Mutating an antibody Fv against the sulfur carrier protein CysO

The target was bacterial CysO: MSATLRLPAVLARAAGGTTVHEVRGATVGEVVAEVAGRFPELGTRLRDARGEPYPYVMFYLDDEDIRFQQGFATPVPDGAEIVVVPAIAGG

The starting Fv, numbered sequentially along each chain, was: VH: QVQLVQSGAEVKKPGASVKVSCKASGYMFLNFFPHWVRQAPGQGLEWMGRIMPVIEHAKYAPRLQDRVTMTRDTSTSTVYMELSSLRSEDTAVYYCARMMFGAPGDYWGQGTTVTVSS VL: DVVMTQSPLSLPVTLGQPASISCKSSQSLVSSSGNTNLHWFQQRPGQSPRRLIYKANNRDSGVPDRFSGSGSGTDFTLKISRVEAEDVGVYYCMQHIKSLITFGQGTRLEIK

Folding the sequences together gives this model.
């Protein structure tokens, strides 16, 4: 299955400067692992050493925060869009 | 407290454009995705689109995508909806909203009346 | 496109009696994560809309417990156990699939 990963500019610098990536994985966690394999620096910004999401990095699957779903175990349907949003203080 | 305060009423002629603003306060602006919903007189609600302010990424209702543009200004915590090539059927109240689908917390602006008349 | 069909479109109700509003979608609203992407909104006369129920059966903050949502798949119901005067308004169901949103036509609830 194929999905789109969208990154803010601050994270895209760790991913070859590209903000939109075609990605694969059955779950959000698998998508993150796949993209971390291509861009190790990005991987360290998306998940901790245990492979868990940082509390200050939000993941939206088709506009819904995965924390209100199954976290990194959240299934990713074909054609889905995942957006990564670092928590931004003082917005 | 969360507030969404919209710009004032507009009167426009057919063929013109309108740009409605929605200023957010009381929450982390870049962490939420404002939506725009309009309502013609005596009619139901019509979703127009939403914007992700952190990356300025918008998605629009297919019926409107050729005429609607959504932008934001992060320094003022404001989102904008611009509708071009106005027609009389675009006469409506335009709402901005912060909608969350997986958790409680639903906030709407007061609405902006746009009247398109010849 | 996902079509949302409400019935009835007009619902006169006696104060204190129950009310029930149906919403049917042209396709299943169950996501791959098992969540149901169906929500209910109320619009009182002269006011902005307000969400009552999210994900089919969860009440939003401050919504009285006389409101409940049920259903799954394509058939959904909003119930008001005992209608009060403040419940007058128009009720909309709403779906979101792949970030696209459509509303039902609305059901006007009036006190008879």
């Amino acid at each position: 299955m194929s999905a789109t990963l969208r990154l803010p500019a601050v994270l895209a610098r760790a991913a070859g400067g590209t903000t939109v990536h075609e990605v694969r994985g059955a779950t959000v966690g698998e998508v993150v692992a796949e993209v971390a394999g291509r861009f190790p620096e990005l991987g360290t910004r998306l998940r901790d050493a245990r492979g868990e999401p940082y509390p200050y990095v939000m993941f939206y699957l088709d506009d819904e925060d995965i924390r209100f779903q199954q976290g990194f175990a959240t299934p990713v349907p074909d054609g889905a869009e995942i957006v990564v949003v670092p928590a931004i203080a003082g917005g | 407290q969360v507030q969404l305060v919209q710009s004032g009423a507009e009167v426009k002629k057919p063929g013109a454009s309108v740009k409605v603003s929605c200023k957010a306060s009381g929450y982390m602006f870049l962490n939420f995705f404002p939506h725009w919903v309009r309502q013609a007189p005596g009619q139901g609600l019509e979703w127009m689109g939403r914007i992700m302010p952190v990356i300025e990424h918008a998605k629009y209702a297919p019926r409107l995508q050729d005429r609607v543009t959504m932008t934001r200004d992060t320094s003022t915590s404001t989102v904008y909806m611009e509708l071009s090539s106005l027609r009389s059927e675009d006469t409506a109240v335009y709402y901005c909203a912060r909608m969350m689908f997986g958790a409680p917390g639903d906030y709407w602006g007061q609405g902006t009346t746009v009247t398109v008349s010849s | 496109d996902v079509v949302m069909t409400q019935s009835p479109l007009s619902l006169p109700v006696t104060l204190g009696q129950p009310a029930s509003i149906s919403c049917k979608s042209s396709q299943s609203l169950v996501s791959s994560s098992g969540n149901t992407n169906l929500h209910w909104f109320q619009q009182r006369p002269g006011q902005s809309p307000r969400r009552l129920i999210y994900k089919a059966n969860n009440r939003d903050s401050g919504v009285p417990d006389r409101f409940s949502g049920s259903g799954s798949g394509t058939d959904f119901t909003l119930k008001i156990s005992r209608v009060e005067a403040e419940d007058v308004g128009v009720y909309y169901c709403m779906q979101h699939i792949k970030s696209l949103i459509t509303f039902g036509q609305g059901t006007r609830l009036e006190i008879k």

All structures and effects on binding described here were computed, and none was tested in an experiment.

The first candidate combined heavy F29->Q in CDR-H1 with light H96->I in CDR-L3. F29 had no lasting contact with CysO, and H96 only grazed target E64. The pair was predicted to be tolerated without benefit, so the starting Fv remained the template, the best design so far. Neither new residue engaged the target, and there was probably little to lose.

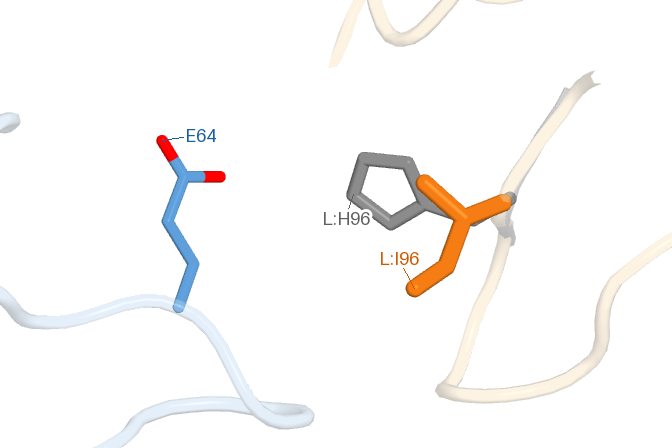
Light H96->I near target E64, with the old side chain gray, the new one orange and the target blue. Here and below, any dashes link polar atoms that lie close in one sampled model; the text goes by what most predictions agree on, which may be fewer bonds.

Heavy R50->K changed a CDR-H2 arginine that lay against target D63 and formed salt bridges with both D63 and E81. The mutation was predicted to destabilize the complex and was dropped. Lysine held D63 but lost E81, and heavy M52 came off target V83. Since the charge was unchanged, arginine's longer reach and forked head probably mattered for spanning the two acids.

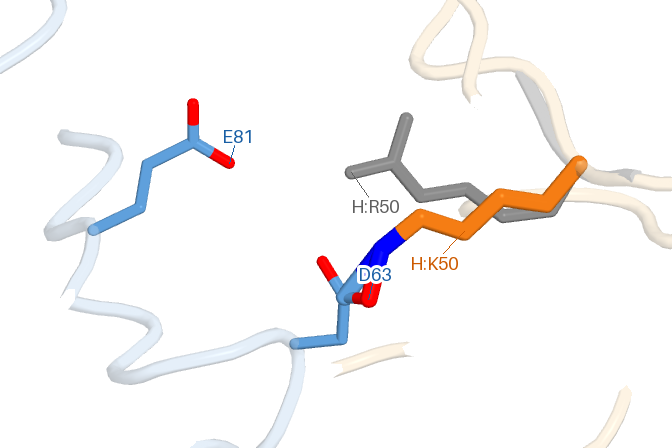
Heavy R50->K with target D63 and E81.

Next came heavy G102->R in CDR-H3 with light S33->L in CDR-L1. The glycine brushed target E64 and F68, while the serine hydrogen bonded to target Q69 and Q70. The predicted effect was neutral, and the template stayed. The arginine gained a salt bridge to E64, and the leucine traded hydrogen bonds for packing against target Q69, T74 and P75. Elsewhere, heavy N31 lost its backbone hydrogen bond to target Y60, so gains and losses may have cancelled.

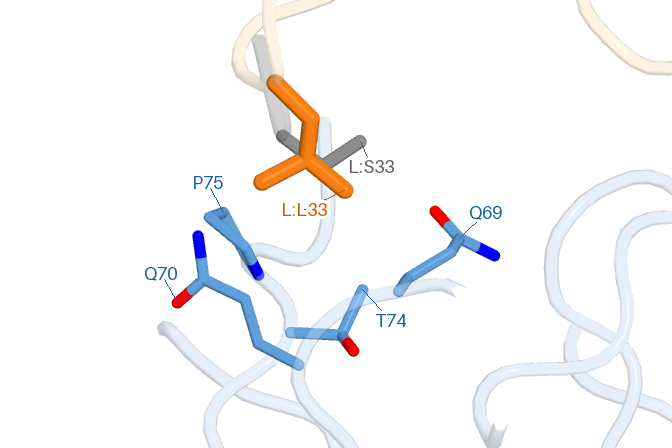
Light S33->L with target Q69, Q70, T74 and P75.

Light K98->R replaced a CDR-L3 lysine that hardly reached target D62 and D78. It was expected to enhance affinity and became the template. Arginine formed a salt bridge with target D62, rested against D62 and A80, and hydrogen bonded to the backbone of D78 and G79. Its guanidinium group can donate hydrogen bonds in several directions, which likely suited this cluster of carboxylate and backbone oxygens.

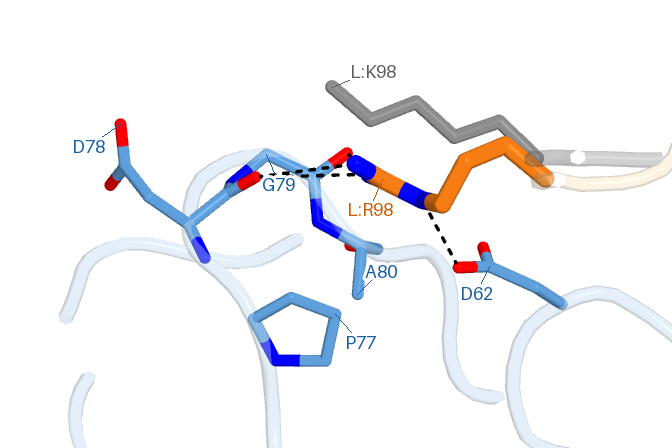
Light K98->R with target D62 and P77 through A80.

Heavy M28->A shortened a CDR-H1 methionine that had touched target A89 in the starting model but had no stable partner in the template. Predicted affinity was about the same, and the mutation was not kept. Alanine found no partner either, suggesting that this side chain contributed little.

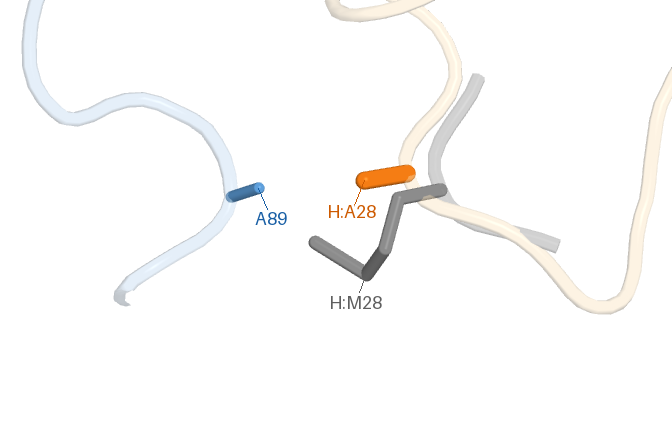
Heavy M28->A near target A89.

Light S31->N and light S32->L were tried together in CDR-L1. S31 made no consistent contact, whereas S32 hydrogen bonded to the backbone of target P75 and touched P77. The pair was predicted to stabilize the complex, and both were carried forward. L32 gave up the hydrogen bond and lay against both prolines, while N31 only skimmed target E64 and Q69. Covering the nonpolar proline rings is a plausible source of the gain, though this candidate did not separate the two mutations.

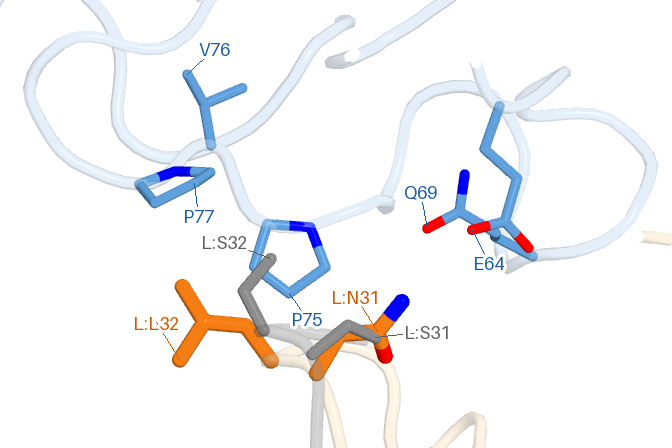
Light S31->N and S32->L with target E64, Q69 and P75 through P77.

In CDR-H2, heavy V54->M was paired with heavy I55->V. V54 had touched target V85, and I55 sat against target R6, P8 and V83. The predicted effect was positive, and both entered the template. M54 reached across target P8, V85 and P86, while V55 kept the isoleucine's partners. Wider coverage of this hydrophobic patch may have outweighed losing the salt bridge from heavy R50 to target E81 and the hydrogen bond from heavy H57 to target R6.

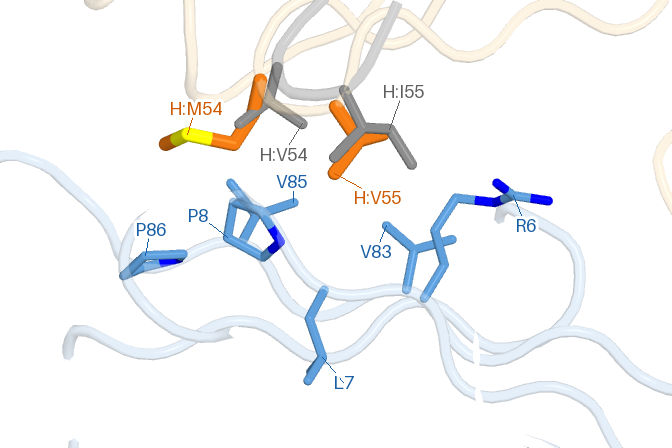
Heavy V54->M and I55->V with target R6, P8, V83, V85 and P86.

Heavy F33->Y added a hydroxyl to a CDR-H1 ring that rested on target Y60 and D63. This was predicted to be advantageous and was adopted. Tyrosine had the same partners, so its own contacts did not explain the gain. Its neighbors may have settled more favorably: heavy R50 regained target E81, heavy N31 reached target V85, and heavy M52 exchanged target D63 and V83 for Y60.

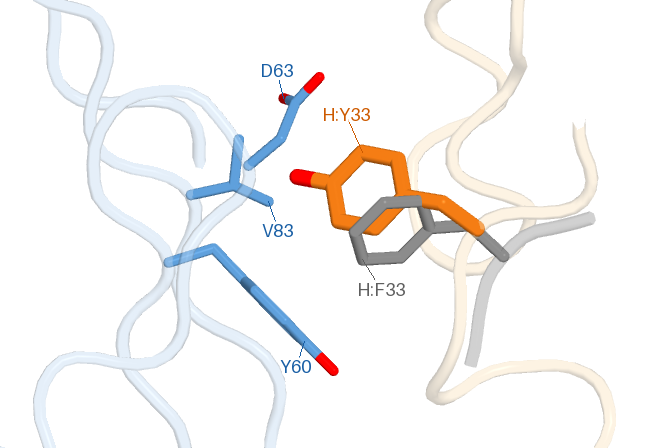
Heavy F33->Y with target Y60, D63 and V83.

Heavy M28->A returned alongside light N37->L in CDR-L1. The methionine had no firm contact, and the asparagine just reached target E64. The candidate was predicted to be tolerated but did not displace the template. A28 grazed target I88 through G90, and L37 pressed against E64, which lost its salt bridge to light K55. The added packing may merely have offset the lost charge pair.

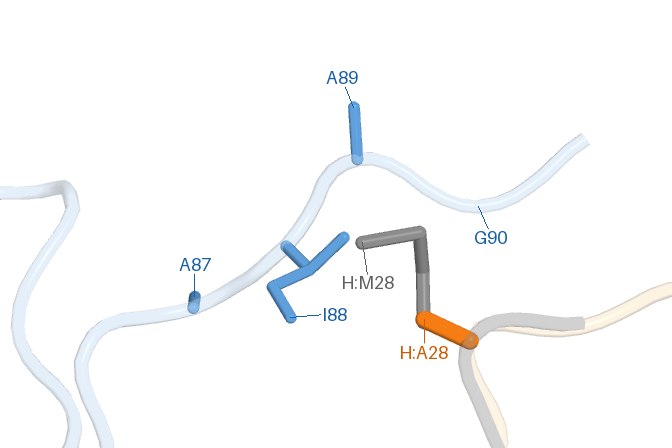
Heavy M28->A with target A87 through G90.

Another candidate joined heavy M28->A, at that unengaged methionine, with heavy V55->I, where valine touched target P8 and V83. No real change in affinity was expected, and neither was retained. Restoring isoleucine added contact with target R6, apparently to little effect. Either branched hydrophobic residue seemed adequate here.

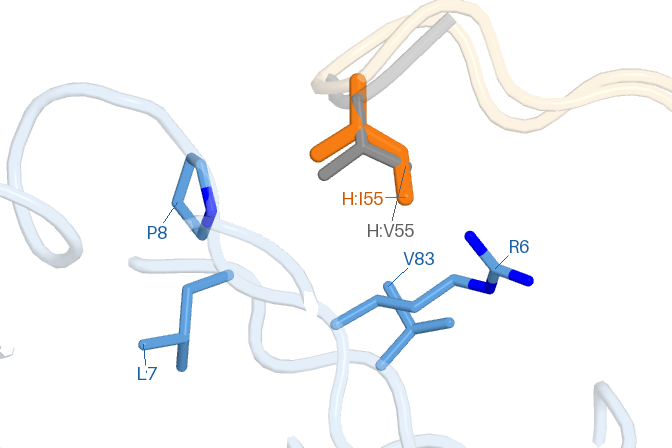
Heavy V55->I with target R6, L7, P8 and V83.

Heavy M28->A was then combined with light I97->L in CDR-L3. Neither original side chain had a persistent target contact. The predicted effect was neutral, leaving the template in place. The replacements also stayed clear of CysO, which probably explains the indifference.

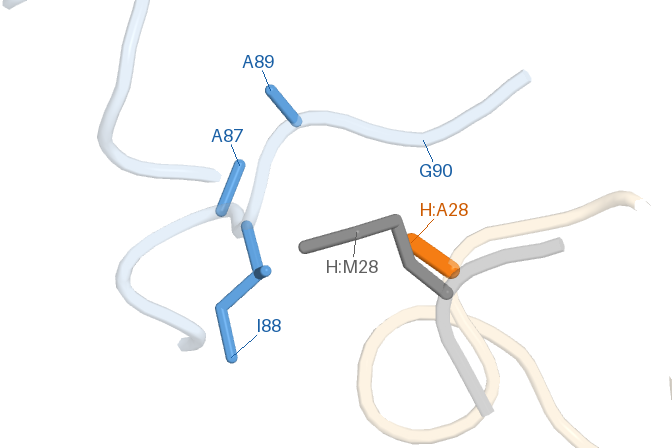
Heavy M28->A beside target A87, I88, A89 and G90.

Light N31->G, again with heavy M28->A at the idle methionine, removed a side chain that lightly touched target E64 and Q69. The complex was predicted to be about as stable as before, and the template was unchanged. Glycine made no contact, and the alanine only brushed target I88. Light N31 thus looked dispensable, pointing to light L32 as the likelier source of the earlier CDR-L1 gain.

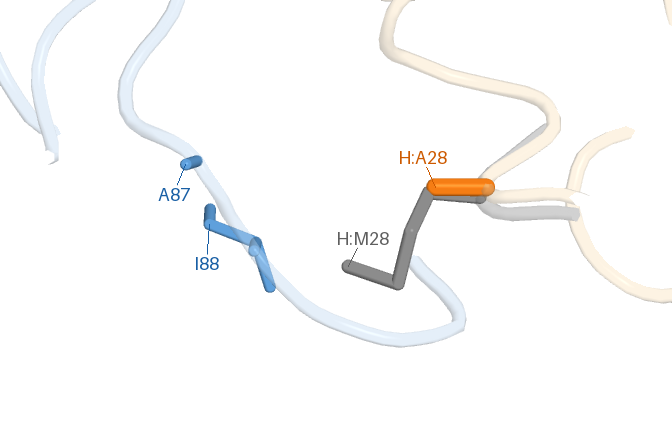
Heavy M28->A with target A87 and I88.

Heavy V55->I was also tried alone, replacing the valine on target P8 and V83. It was predicted to be tolerated with no advantage, so valine stayed. Isoleucine again added target R6 to those partners. Because reversing this half of the earlier CDR-H2 pair made little difference, heavy M54 probably supplied that improvement.

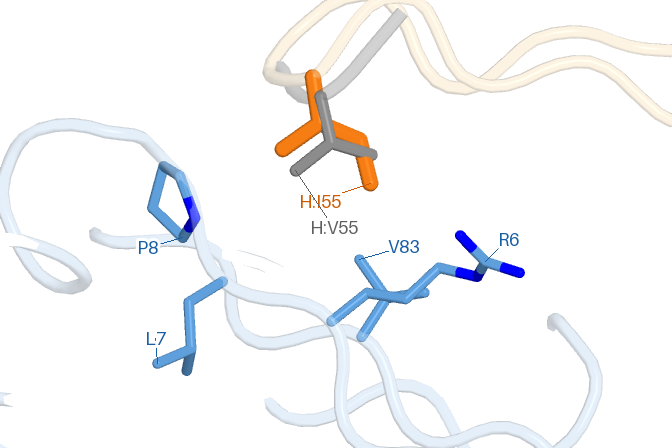
Heavy V55->I beside target R6 through P8 and V83.

Heavy R50->K and heavy V55->K altered both the arginine bridging target D63 and E81 and the valine on target P8 and V83. The combination was predicted to be severely damaging and was rejected. Modeling gave no reliable binding arrangement, so new contacts could not be assigned. R50->K had already been unfavorable alone, and K55 may have compounded it by putting a positive charge on a nonpolar patch beside target R6.

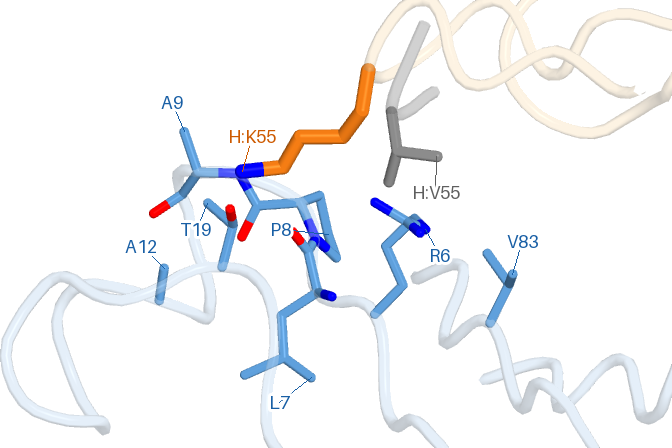
Heavy V55->K laid onto the template's pose, with nearby target residues including R6, P8 and V83.

Heavy M100->N in CDR-H3 came with light N31->T. The methionine lay against target F68, and light N31 skimmed target E64 and Q69. The pair was expected to reduce affinity and was set aside. N100 scarcely reached F68, and T31 had no regular partner. Since light position 31 had tolerated glycine, lost hydrophobic contact with the phenyl ring is the likelier cause, although neither mutation was isolated.

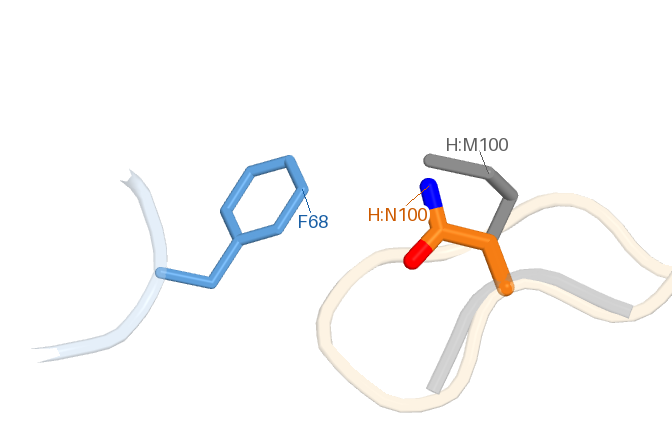
Heavy M100->N with target F68.

Heavy A103->L in CDR-H3 was paired with light R98->D. The alanine touched target F68, while the arginine engaged target D62, P77 and the backbone of D78 and G79. The predicted effect was negative, and the template was kept. D98 lost all of the arginine's contacts, as might be expected of a short acid facing an acidic surface. L103 still touched F68, but heavy M100 no longer did, so either mutation could have contributed.

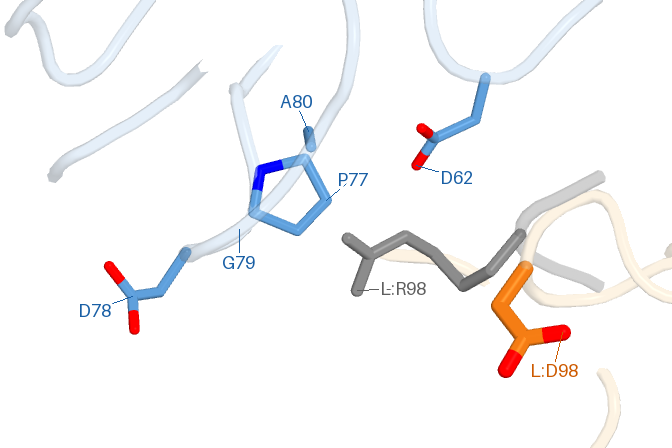
Light R98->D with target D62 and P77 through A80.

Heavy M28->A was retried alone on the current template, where the methionine still lacked a stable contact. Its predicted effect was negligible, and it was not adopted. Alanine only grazed target I88, consistent with a position at the rim of the interface.

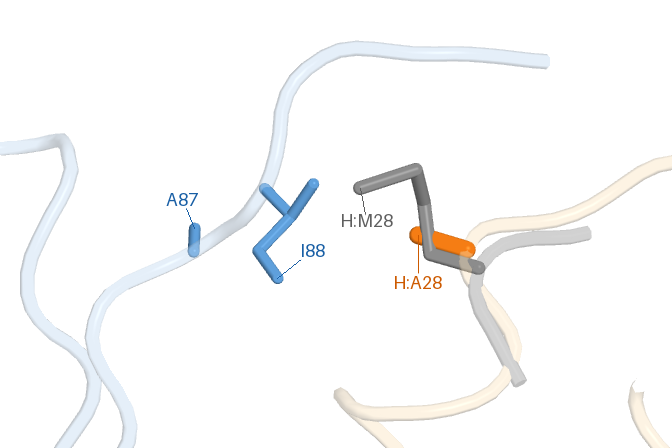
Heavy M28->A near target A87 and I88.

Heavy M52->E replaced a CDR-H2 methionine lying against target Y60 and V85. It was predicted to destabilize the complex and was discarded. Glutamate touched target V83 instead, while heavy R50 lost target E81, heavy M54 lost target P86, and heavy N31 lost target V85. A carboxylate was probably costly to bury on this largely nonpolar face and may have disturbed its neighbors.

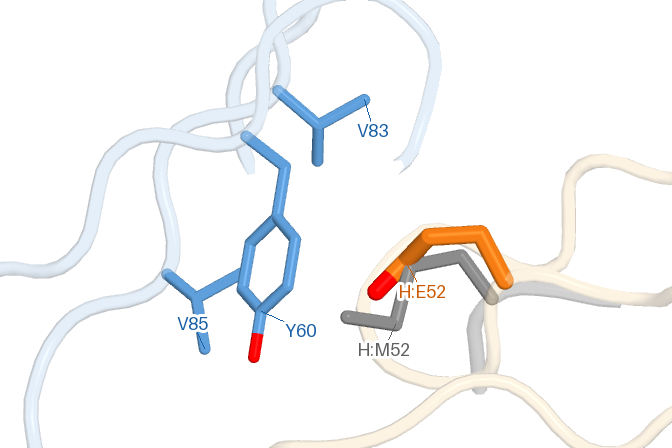
Heavy M52->E with target Y60, V83 and V85.

The best design overall carried heavy F33->Y, V54->M and I55->V with light S31->N, S32->L and K98->R. It was predicted to be far better than the starting Fv, and its interface was modeled with confidence.

Its sequence was: VH: QVQLVQSGAEVKKPGASVKVSCKASGYMFLNFYPHWVRQAPGQGLEWMGRIMPMVEHAKYAPRLQDRVTMTRDTSTSTVYMELSSLRSEDTAVYYCARMMFGAPGDYWGQGTTVTVSS VL: DVVMTQSPLSLPVTLGQPASISCKSSQSLVNLSGNTNLHWFQQRPGQSPRRLIYKANNRDSGVPDRFSGSGSGTDFTLKISRVEAEDVGVYYCMQHIRSLITFGQGTRLEIK

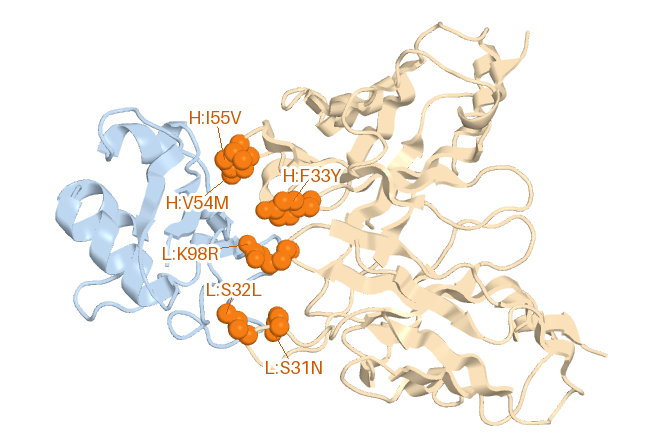
The whole final complex, with CysO pale blue, the Fv pale orange and the side chains that differ from the start as orange spheres.

For a CysO binder, the predictions favored hydrophobic cover over target P8, Y60, V83, V85 and P86, supplied by tyrosine at heavy 33, methionines at heavy 52 and 54, and valine or isoleucine at heavy 55. They also favored methionine at heavy 100 on target F68, with alanine sufficient at heavy 103, and probably leucine at light 32 on target P75 and P77.

At the acidic sites, the models preferred arginine to lysine, both at heavy 50 for target D63 and E81 and at light 98 for target D62 and the nearby backbone. Supporting polar contacts ran from heavy N31 to target Y60, heavy H57 and K59 to target E81, light K55 and H96 to target E64, light S99 to target D63, and light S33 to target Q69 and Q70.

The predictions argued against an acid at heavy 52 and lysine at heavy 50. On the less direct evidence of paired mutations, they also disfavored lysine at heavy 55, a short polar residue at heavy 100 and an acid at light 98. The mutations tried at peripheral positions such as heavy 28, heavy 29 and light 97 offered no predicted gain.